Interviewer: How does a binder grip a surface that mixes the greasy side chains of Trp, Leu and Pro with polar Glu and His? That is the problem posed by this site on a Cro/CI family transcriptional regulator from Comamonadaceae.

The target sequence is: MNALDIAIKNAGGVGKLAAAIGVGQPVVSNWRARGTTPDAVHCVAIERATSGVVTRQALRPEDWHLIWPELLAGAGAEAVTQEPAHG

The starting nanobody is: QVQLQESGGGLVQAGGSLRLSCAASGSVSGISVMGWYRQAPGKQRELLASIGSRGSTRYADSVKDRFTISRDNAKNTVYLQINSLKPEDTAVYYCNSGQLTSDYYFRTYWGQGTQVTVSS

This is the structural model for those sequences.
Amino acid sequence: MNALDIAIKNAGGVGKLAAAIGVGQPVVSNWRARGTTPDAVHCVAIERATSGVVTRQALRPEDWHLIWPELLAGAGAEAVTQEPAHG
Amino acid sequence: QVQLQESGGGLVQAGGSLRLSCAASGSVSGISVMGWYRQAPGKQRELLASIGSRGSTRYADSVKDRFTISRDNAKNTVYLQINSLKPEDTAVYYCNSGQLTSDYYFRTYWGQGTQVTVSS
Repeated sequence: MNALDIAIKNAGGVGKLAAAIGVGQPVVSNWRARGTTPDAVHCVAIERATSGVVTRQALRPEDWHLIWPELLAGAGAEAVTQEPAHG
Repeated sequence: QVQLQESGGGLVQAGGSLRLSCAASGSVSGISVMGWYRQAPGKQRELLASIGSRGSTRYADSVKDRFTISRDNAKNTVYLQINSLKPEDTAVYYCNSGQLTSDYYFRTYWGQGTQVTVSS
């Protein structure tokens, strides 16, 4: 199970996710079958199609910082951090 | 939850070097991209470098010749070697980490920061 599986479930199945992101069903099926990450364009489309439930960072946890550096700069660093200093 | 603790800051003369450390603790499973930022007085926080768990790196152009990011995955620690320091490098340096949770949510965490002061 991975972020792609969550996106498929959120969309209501492989075919519905594929339609929502504008690809043929075999594209989504092959990502799942191979356990591979979608390319950058489709990660953005999946995030949009799931209304942010599945983020592009969750789809590409190892290299999103190379692809979308703007996410580092302003990022959704709602600090879950360091309660002692400030919340 | 993940806690990040920076260390290694201090006062150093221009031209000197420091090695900053950031140790992650708590429920550290799923930590992936880690990064170093700094914030000087009156300025916005800026990215300096980031590193993925498999070693991919990115540097800001302003520091890429002087700063080196590295990590020790066994210790859940990221380092920033900062060389040829200039007074304009004076800032609070922050560690940041991304985590993919077991439920496949992506979360980010910030450390408290460590002060670096470069004297002329």

Designer: All structures and outcomes here come from computation, with nothing measured. Numbering runs sequentially along each chain, not by an antibody scheme. Substitutions are always in the binder, and the residues they touch are the target's. Each round is compared with the reference, the best design so far.

Interviewer: Round one is Gly98→Ala in CDR3, where glycine makes no steady contact. What happens?

Designer: It is expected to enhance affinity greatly, and becomes the reference. Ala98 rests against Trp64, and the pose shifts, bringing binder Val33 and Asn96 onto Leu72 as other residues leave it. The methyl probably fills a small hydrophobic gap.

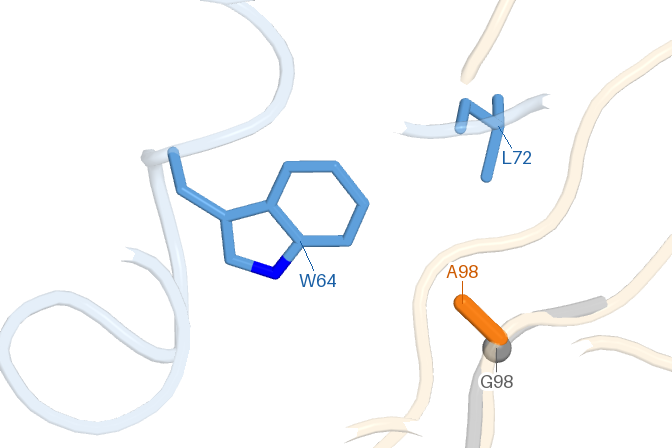
Gly98→Ala near Trp64 and Leu72, with the old binder laid onto the new pose; old side chains are gray, new ones orange and target residues blue. Here and below, any dashes link polar atoms that lie close in one sampled model; the text counts only contacts that most of the models share.

Interviewer: And Ser53→Lys in CDR2, where the backbone hydrogen-bonds to Glu62?

Designer: That ranks far worse. The backbone bond survives, and lysine forms no salt bridge with the nearby acid. The contacts don't explain so large a drop.

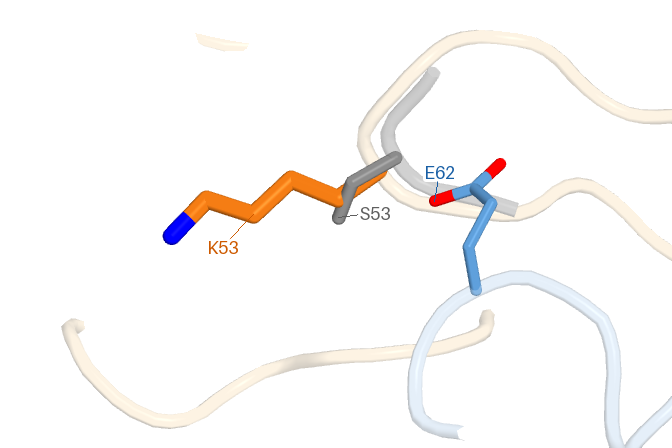
Ser53→Lys beside target Glu62.

Interviewer: Ser50, also in CDR2, touches and hydrogen-bonds to His65. What about Ser50→Ile?

Designer: It is inferior by the score. Isoleucine reaches His65, Pro69 and Leu72 but cannot make that bond. The position may be too cramped for it.

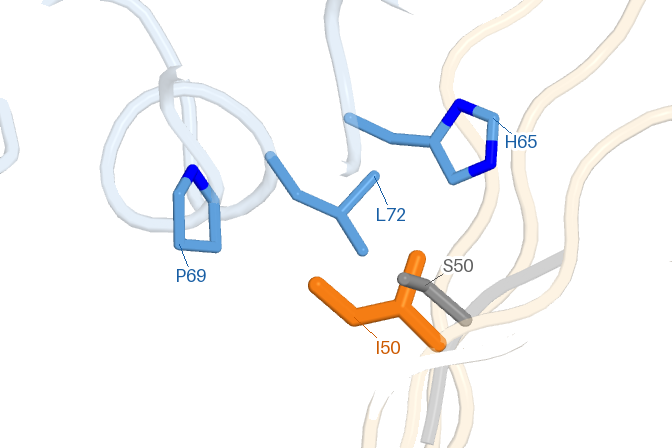
Ser50→Ile with target His65, Pro69 and Leu72.

Interviewer: Does Ser50→Leu, replacing that same partner of His65, behave differently?

Designer: It ranks far worse than the reference. Leucine touches the same three residues and the pose shifts, again suggesting that bulk fits poorly here.

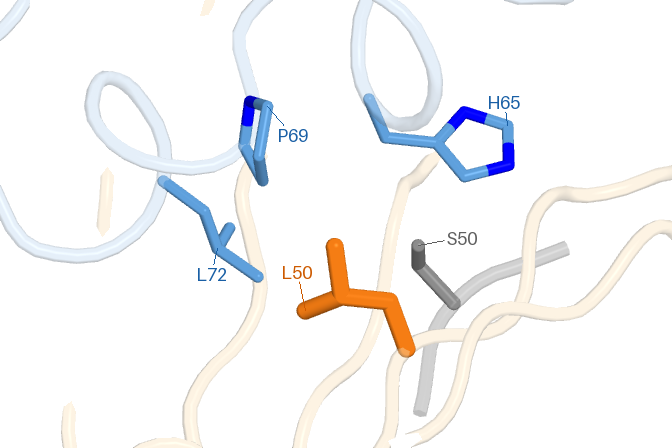
Ser50→Leu with target His65, Pro69 and Leu72.

Interviewer: Next is Tyr104→Trp in CDR3. The tyrosine lies against Met1 and Ile6 and hydrogen-bonds to the Met1 backbone.

Designer: Predicted affinity is about the same, so the reference stays. Tryptophan touches Asn2 and Ile6 and gives up the bond, which appears dispensable.

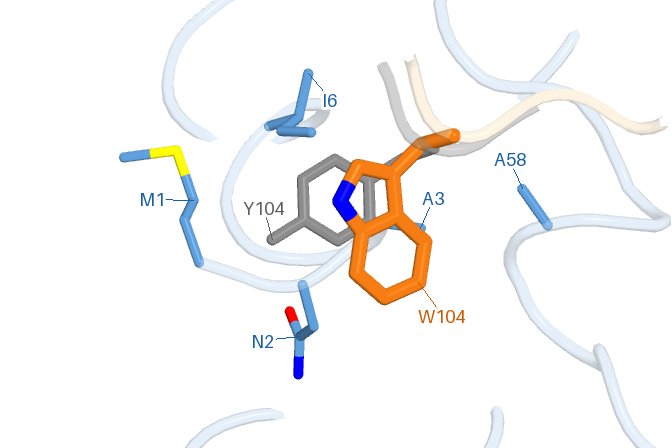
Tyr104→Trp near target Met1, Asn2 and Ile6.

Interviewer: Now Gly52→Pro/Thr57→Leu/Tyr105→Lys. The glycine backbone bonds to His65, Thr57 grazes His65 and Leu66, and Tyr105 brushes Thr55.

Designer: Together they are expected to reduce affinity. Lys105 bonds to the backbone of the target's Gly52, but His65 loses its hydrogen bonds to binder positions 50, 52 and 56. Proline, lacking a backbone NH, may disturb that network, though its effect isn't isolated.

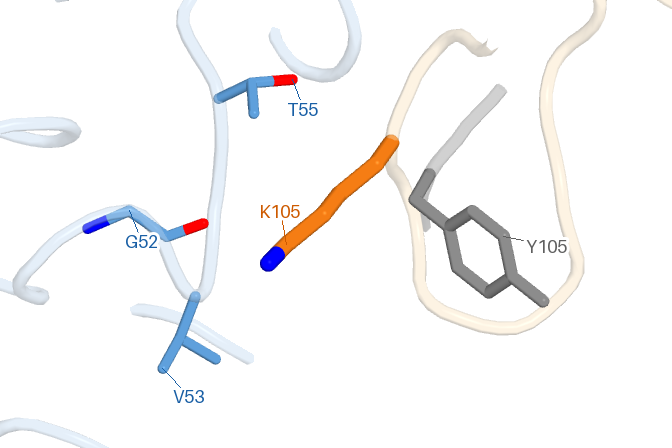
Tyr105→Lys with target Gly52, Val53 and Thr55.

Interviewer: What of Arg54→Ser/Arg58→Tyr/Thr108→Leu? Arg54 touches and backbone-bonds to Glu62, Arg58 lies on Leu66 and Pro69, and Thr108 meets Ala73.

Designer: The combination ranks worse. The pose shifts, Leu108 makes a backbone bond with Glu78, and binder Arg107 forms a salt bridge there. Tyr58 keeps Pro69, but Ser54 hardly reaches Glu62, a loss that might outweigh the gains.

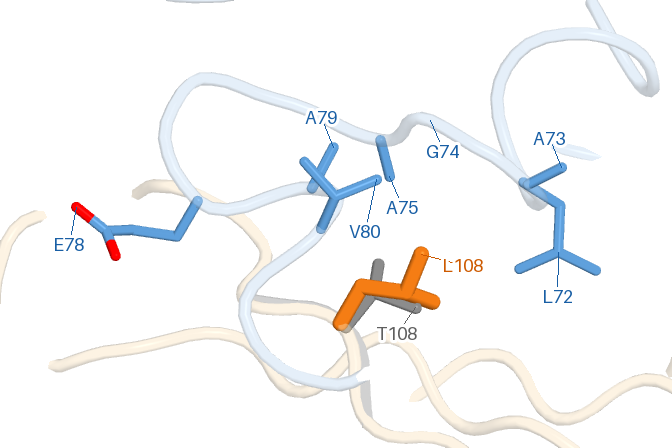
Thr108→Leu near target Ala73, Glu78 and Ala79, with the old binder laid onto the new pose.

Interviewer: How about Tyr105→Arg alone, given the tyrosine's light touch on Thr55?

Designer: The score is essentially unchanged. Arginine hydrogen-bonds to the backbone of target Gly52, but an exposed bond competes with water and may earn little.

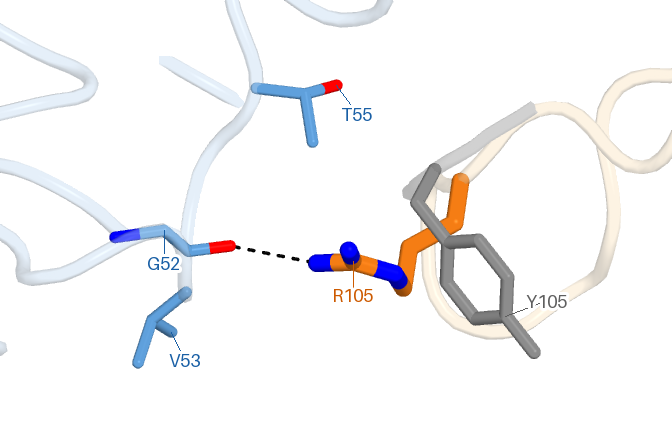
Tyr105→Arg with target Gly52, Val53 and Thr55.

Interviewer: And Arg58→Leu, replacing the side chain on Leu66 and Pro69?

Designer: It ranks about level. Leucine keeps only Pro69, so the positive charge and the Leu66 contact both seem optional.

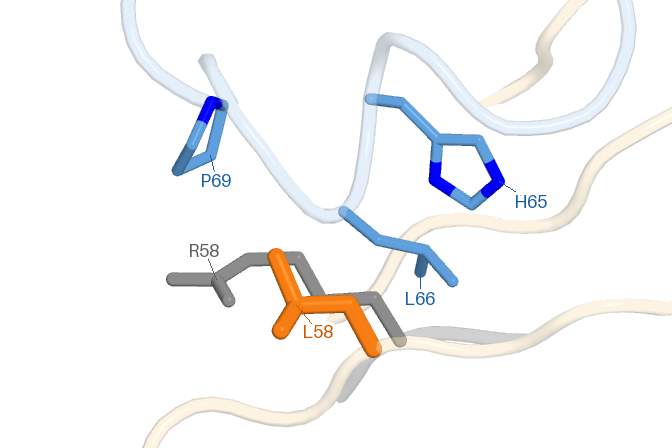
Arg58→Leu near target His65, Leu66 and Pro69.

Interviewer: Consider Ser53→Asn/Asn96→Tyr/Phe106→His. Ser53 bonds to Glu62, Asn96 touches Leu72 and bonds to its backbone, and Phe106 sits against Gln57, Pro61 and Trp64.

Designer: By the score, this is far inferior. No reliable pose emerges, so new contacts can't be read. Crowding at 96 or a more polar ring at 106 could be responsible.

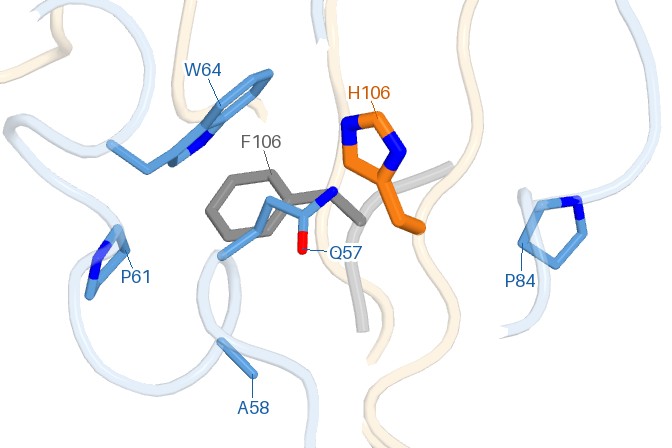
Phe106→His with target Gln57, Pro61 and Trp64.

Interviewer: Then comes Val28→Thr/Thr101→Ile/Tyr105→Ser. The first two have no steady contact, and Tyr105 just brushes Thr55.

Designer: A large reduction in affinity is expected. Thr28 and Ile101 stay clear of the target, Ser105 only skims it, and the pose shifts, costing binder Tyr104 its Met1 bond. These contacts offer no clear explanation; loop shape may matter.

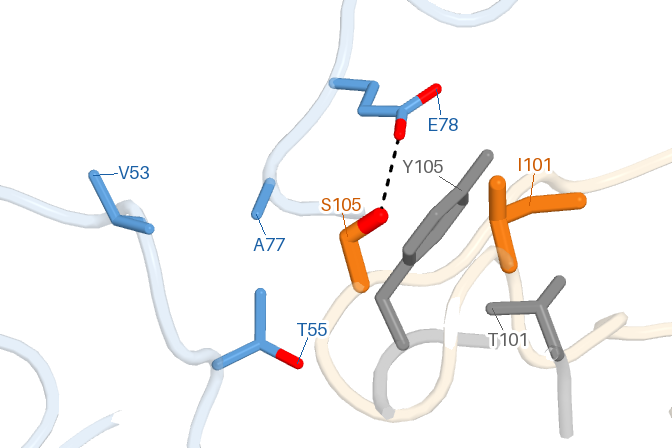
Tyr105→Ser/Thr101→Ile near target Val53, Thr55 and Glu78.

Interviewer: What about Ser50→His/Ser56→Asn/Phe106→Ala? Both serines bond to His65, Ser56 also bonds to Glu62, and Phe106 covers Gln57, Pro61 and Trp64.

Designer: They rank far worse, in a shifted pose. His50 and Asn56 still bond to His65, while Ala106 retains only Gln57. Losing the aromatic ring and enlarging position 50 are both plausible causes.

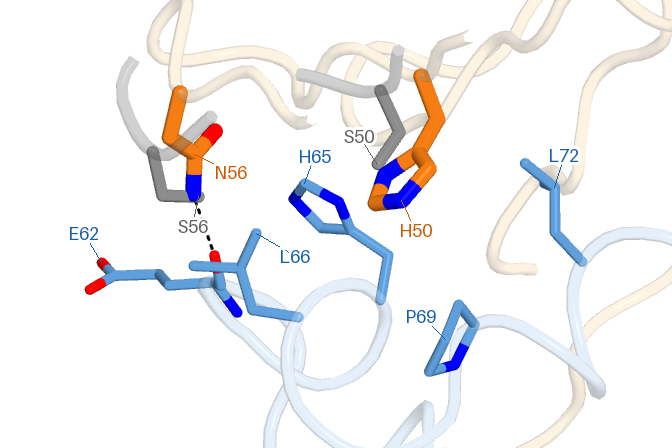
Ser56→Asn/Ser50→His near target Glu62, His65 and Leu72.

Interviewer: Thr108, in CDR3, rests on Ala73. What does Thr108→His do?

Designer: It is expected to reduce affinity sharply. Histidine lies on Leu72, while binder Asn96 loses its hold there and binder Trp110 leaves Ala73. The ring seems to displace useful neighbours.

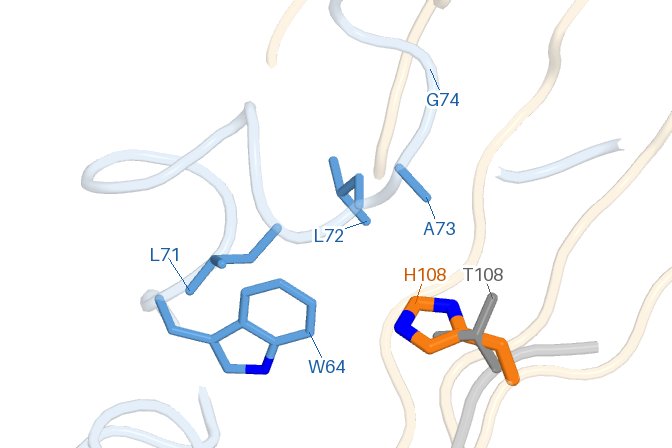
Thr108→His near target Leu72 and Ala73.

Interviewer: And Ala98→Tyr, where the methyl meets Trp64?

Designer: That is far inferior by the score. Tyrosine touches Trp64 and Leu72 and bonds to the Leu71 and Leu72 backbones, but the pose shifts and binder Val33 and Asn96 lose Leu72. The gap apparently suits a methyl better than a ring.

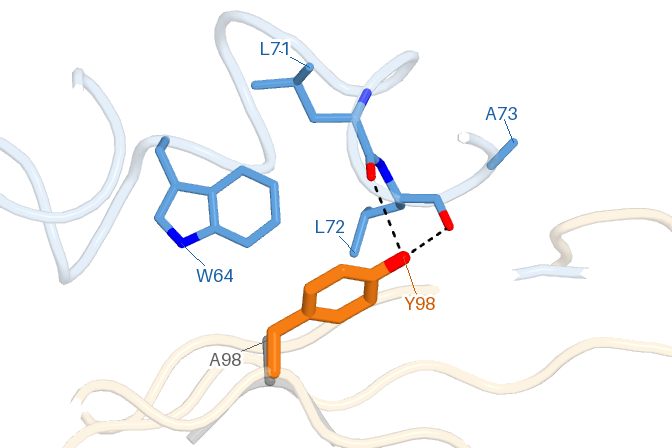
Ala98→Tyr with target Trp64, Leu71 and Leu72.

Interviewer: Next, Ser56→Asn/Arg58→Phe/Tyr104→Asn. Ser56 bonds to Glu62 and His65, Arg58 touches Leu66 and Pro69, and Tyr104 touches Met1 and Ile6.

Designer: This ranks better and becomes the reference. Asn56 keeps bonds to Glu62 and His65, Phe58 lies on Pro69, and Asn104 touches Ile6. Binder Tyr37 gains Leu72, while Ser50 loses its His65 bond, so that bond looks nonessential. Aromatic rings often stack well on proline, but no single substitution can be credited.

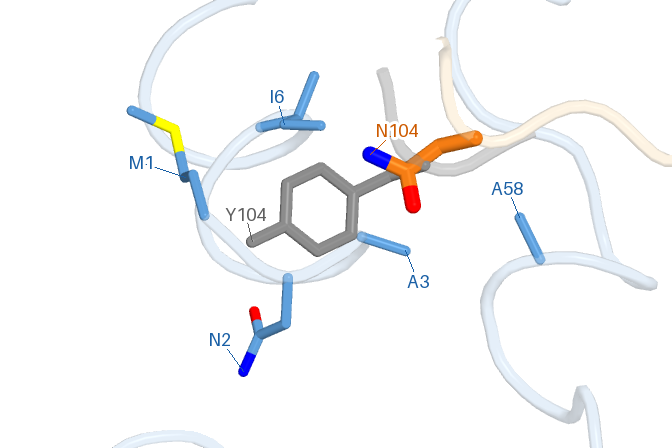
Tyr104→Asn near target Met1 and Ile6.

Interviewer: What happens with Thr57→Trp/Asn96→Tyr/Arg107→Lys? Thr57 grazes Leu66, Asn96 bonds to the Leu72 backbone, and Arg107 brushes Glu78.

Designer: Predicted affinity falls steeply, and the pose is too uncertain to interpret. Both designs carrying Tyr96 end this way, which casts suspicion on it, though it never appears alone.

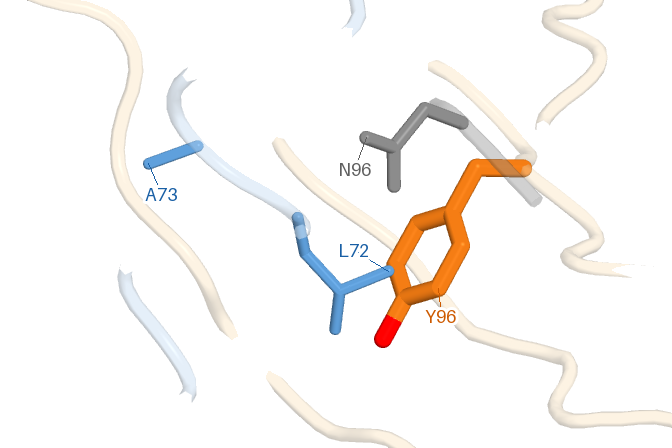
Asn96→Tyr near target Leu72 and Ala73.

Interviewer: And Gly35→Ala, at the end of CDR1, where glycine scarcely touches Leu72?

Designer: It ranks worse. Alanine adds little contact itself, binder Tyr37 loses its packing on Leu72 and Ala73, and binder Leu47 swaps Pro69 for Leu72. Even a methyl may disturb the fit here.

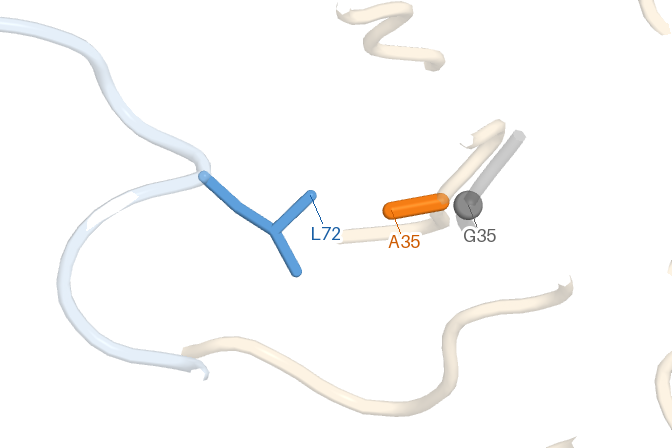
Gly35→Ala beside target Leu72.

Interviewer: How does Val33→Ile/Phe58→Lys/Thr108→Leu fare? Val33 touches Trp64, His65 and Leu72, Phe58 lies on Pro69, and Thr108 now only skims the area around Ala73.

Designer: It is inferior by the score. Ile33 keeps the same partners, Lys58 touches Leu66 and Pro69, and Leu108 meets Leu72, while binder Leu47 loses Pro69 and Asn104 loses Ile6. Crowding around Leu72 is possible, but the substitutions can't be separated.

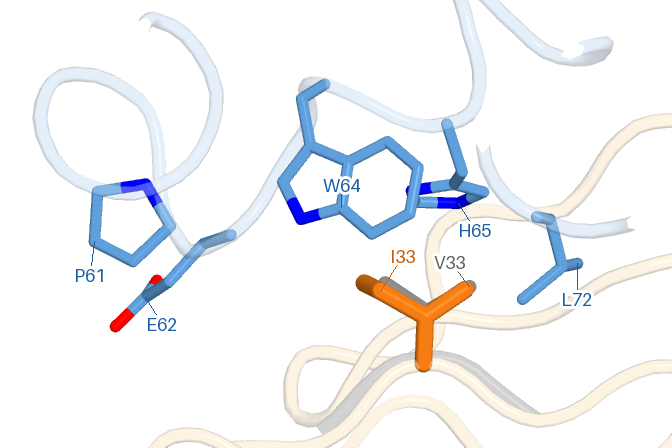
Val33→Ile with target Trp64, His65 and Leu72.

Interviewer: Which design comes out best overall?

Designer: The one carrying Ser56→Asn/Arg58→Phe/Gly98→Ala/Tyr104→Asn. It ranks far better than the start, with a confidently predicted interface.

Its sequence is: QVQLQESGGGLVQAGGSLRLSCAASGSVSGISVMGWYRQAPGKQRELLASIGSRGNTFYADSVKDRFTISRDNAKNTVYLQINSLKPEDTAVYYCNSAQLTSDNYFRTYWGQGTQVTVSS

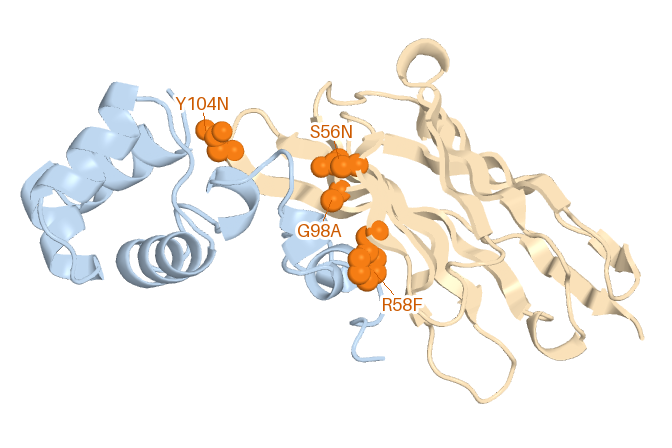
The final complex, with the target pale blue, the binder pale orange and side chains that differ from the start as orange spheres.

Interviewer: So what does this target want from a binder?

Designer: The predictions favor close, uncrowded packing around its Trp64, His65 and Leu72. On the binder, that means a methyl at 98, with Val33 and the Phe106 ring also on Trp64, and Asn96 bonding to the Leu72 backbone. Framework Tyr37 and Trp110 cover Ala73. In CDR2, Gly52, Arg54 and Asn56 engage Glu62 and His65, while position 58 needs to reach Pro69, as phenylalanine does, without requiring a charge. Positions 104 and 105 tolerate some variety.

The predictions favor keeping Gly35, Ser50, Ser53 and Thr108, and avoiding large rings at 98 and probably 96. Extra contacts tend not to pay when they push the neighbours out of place.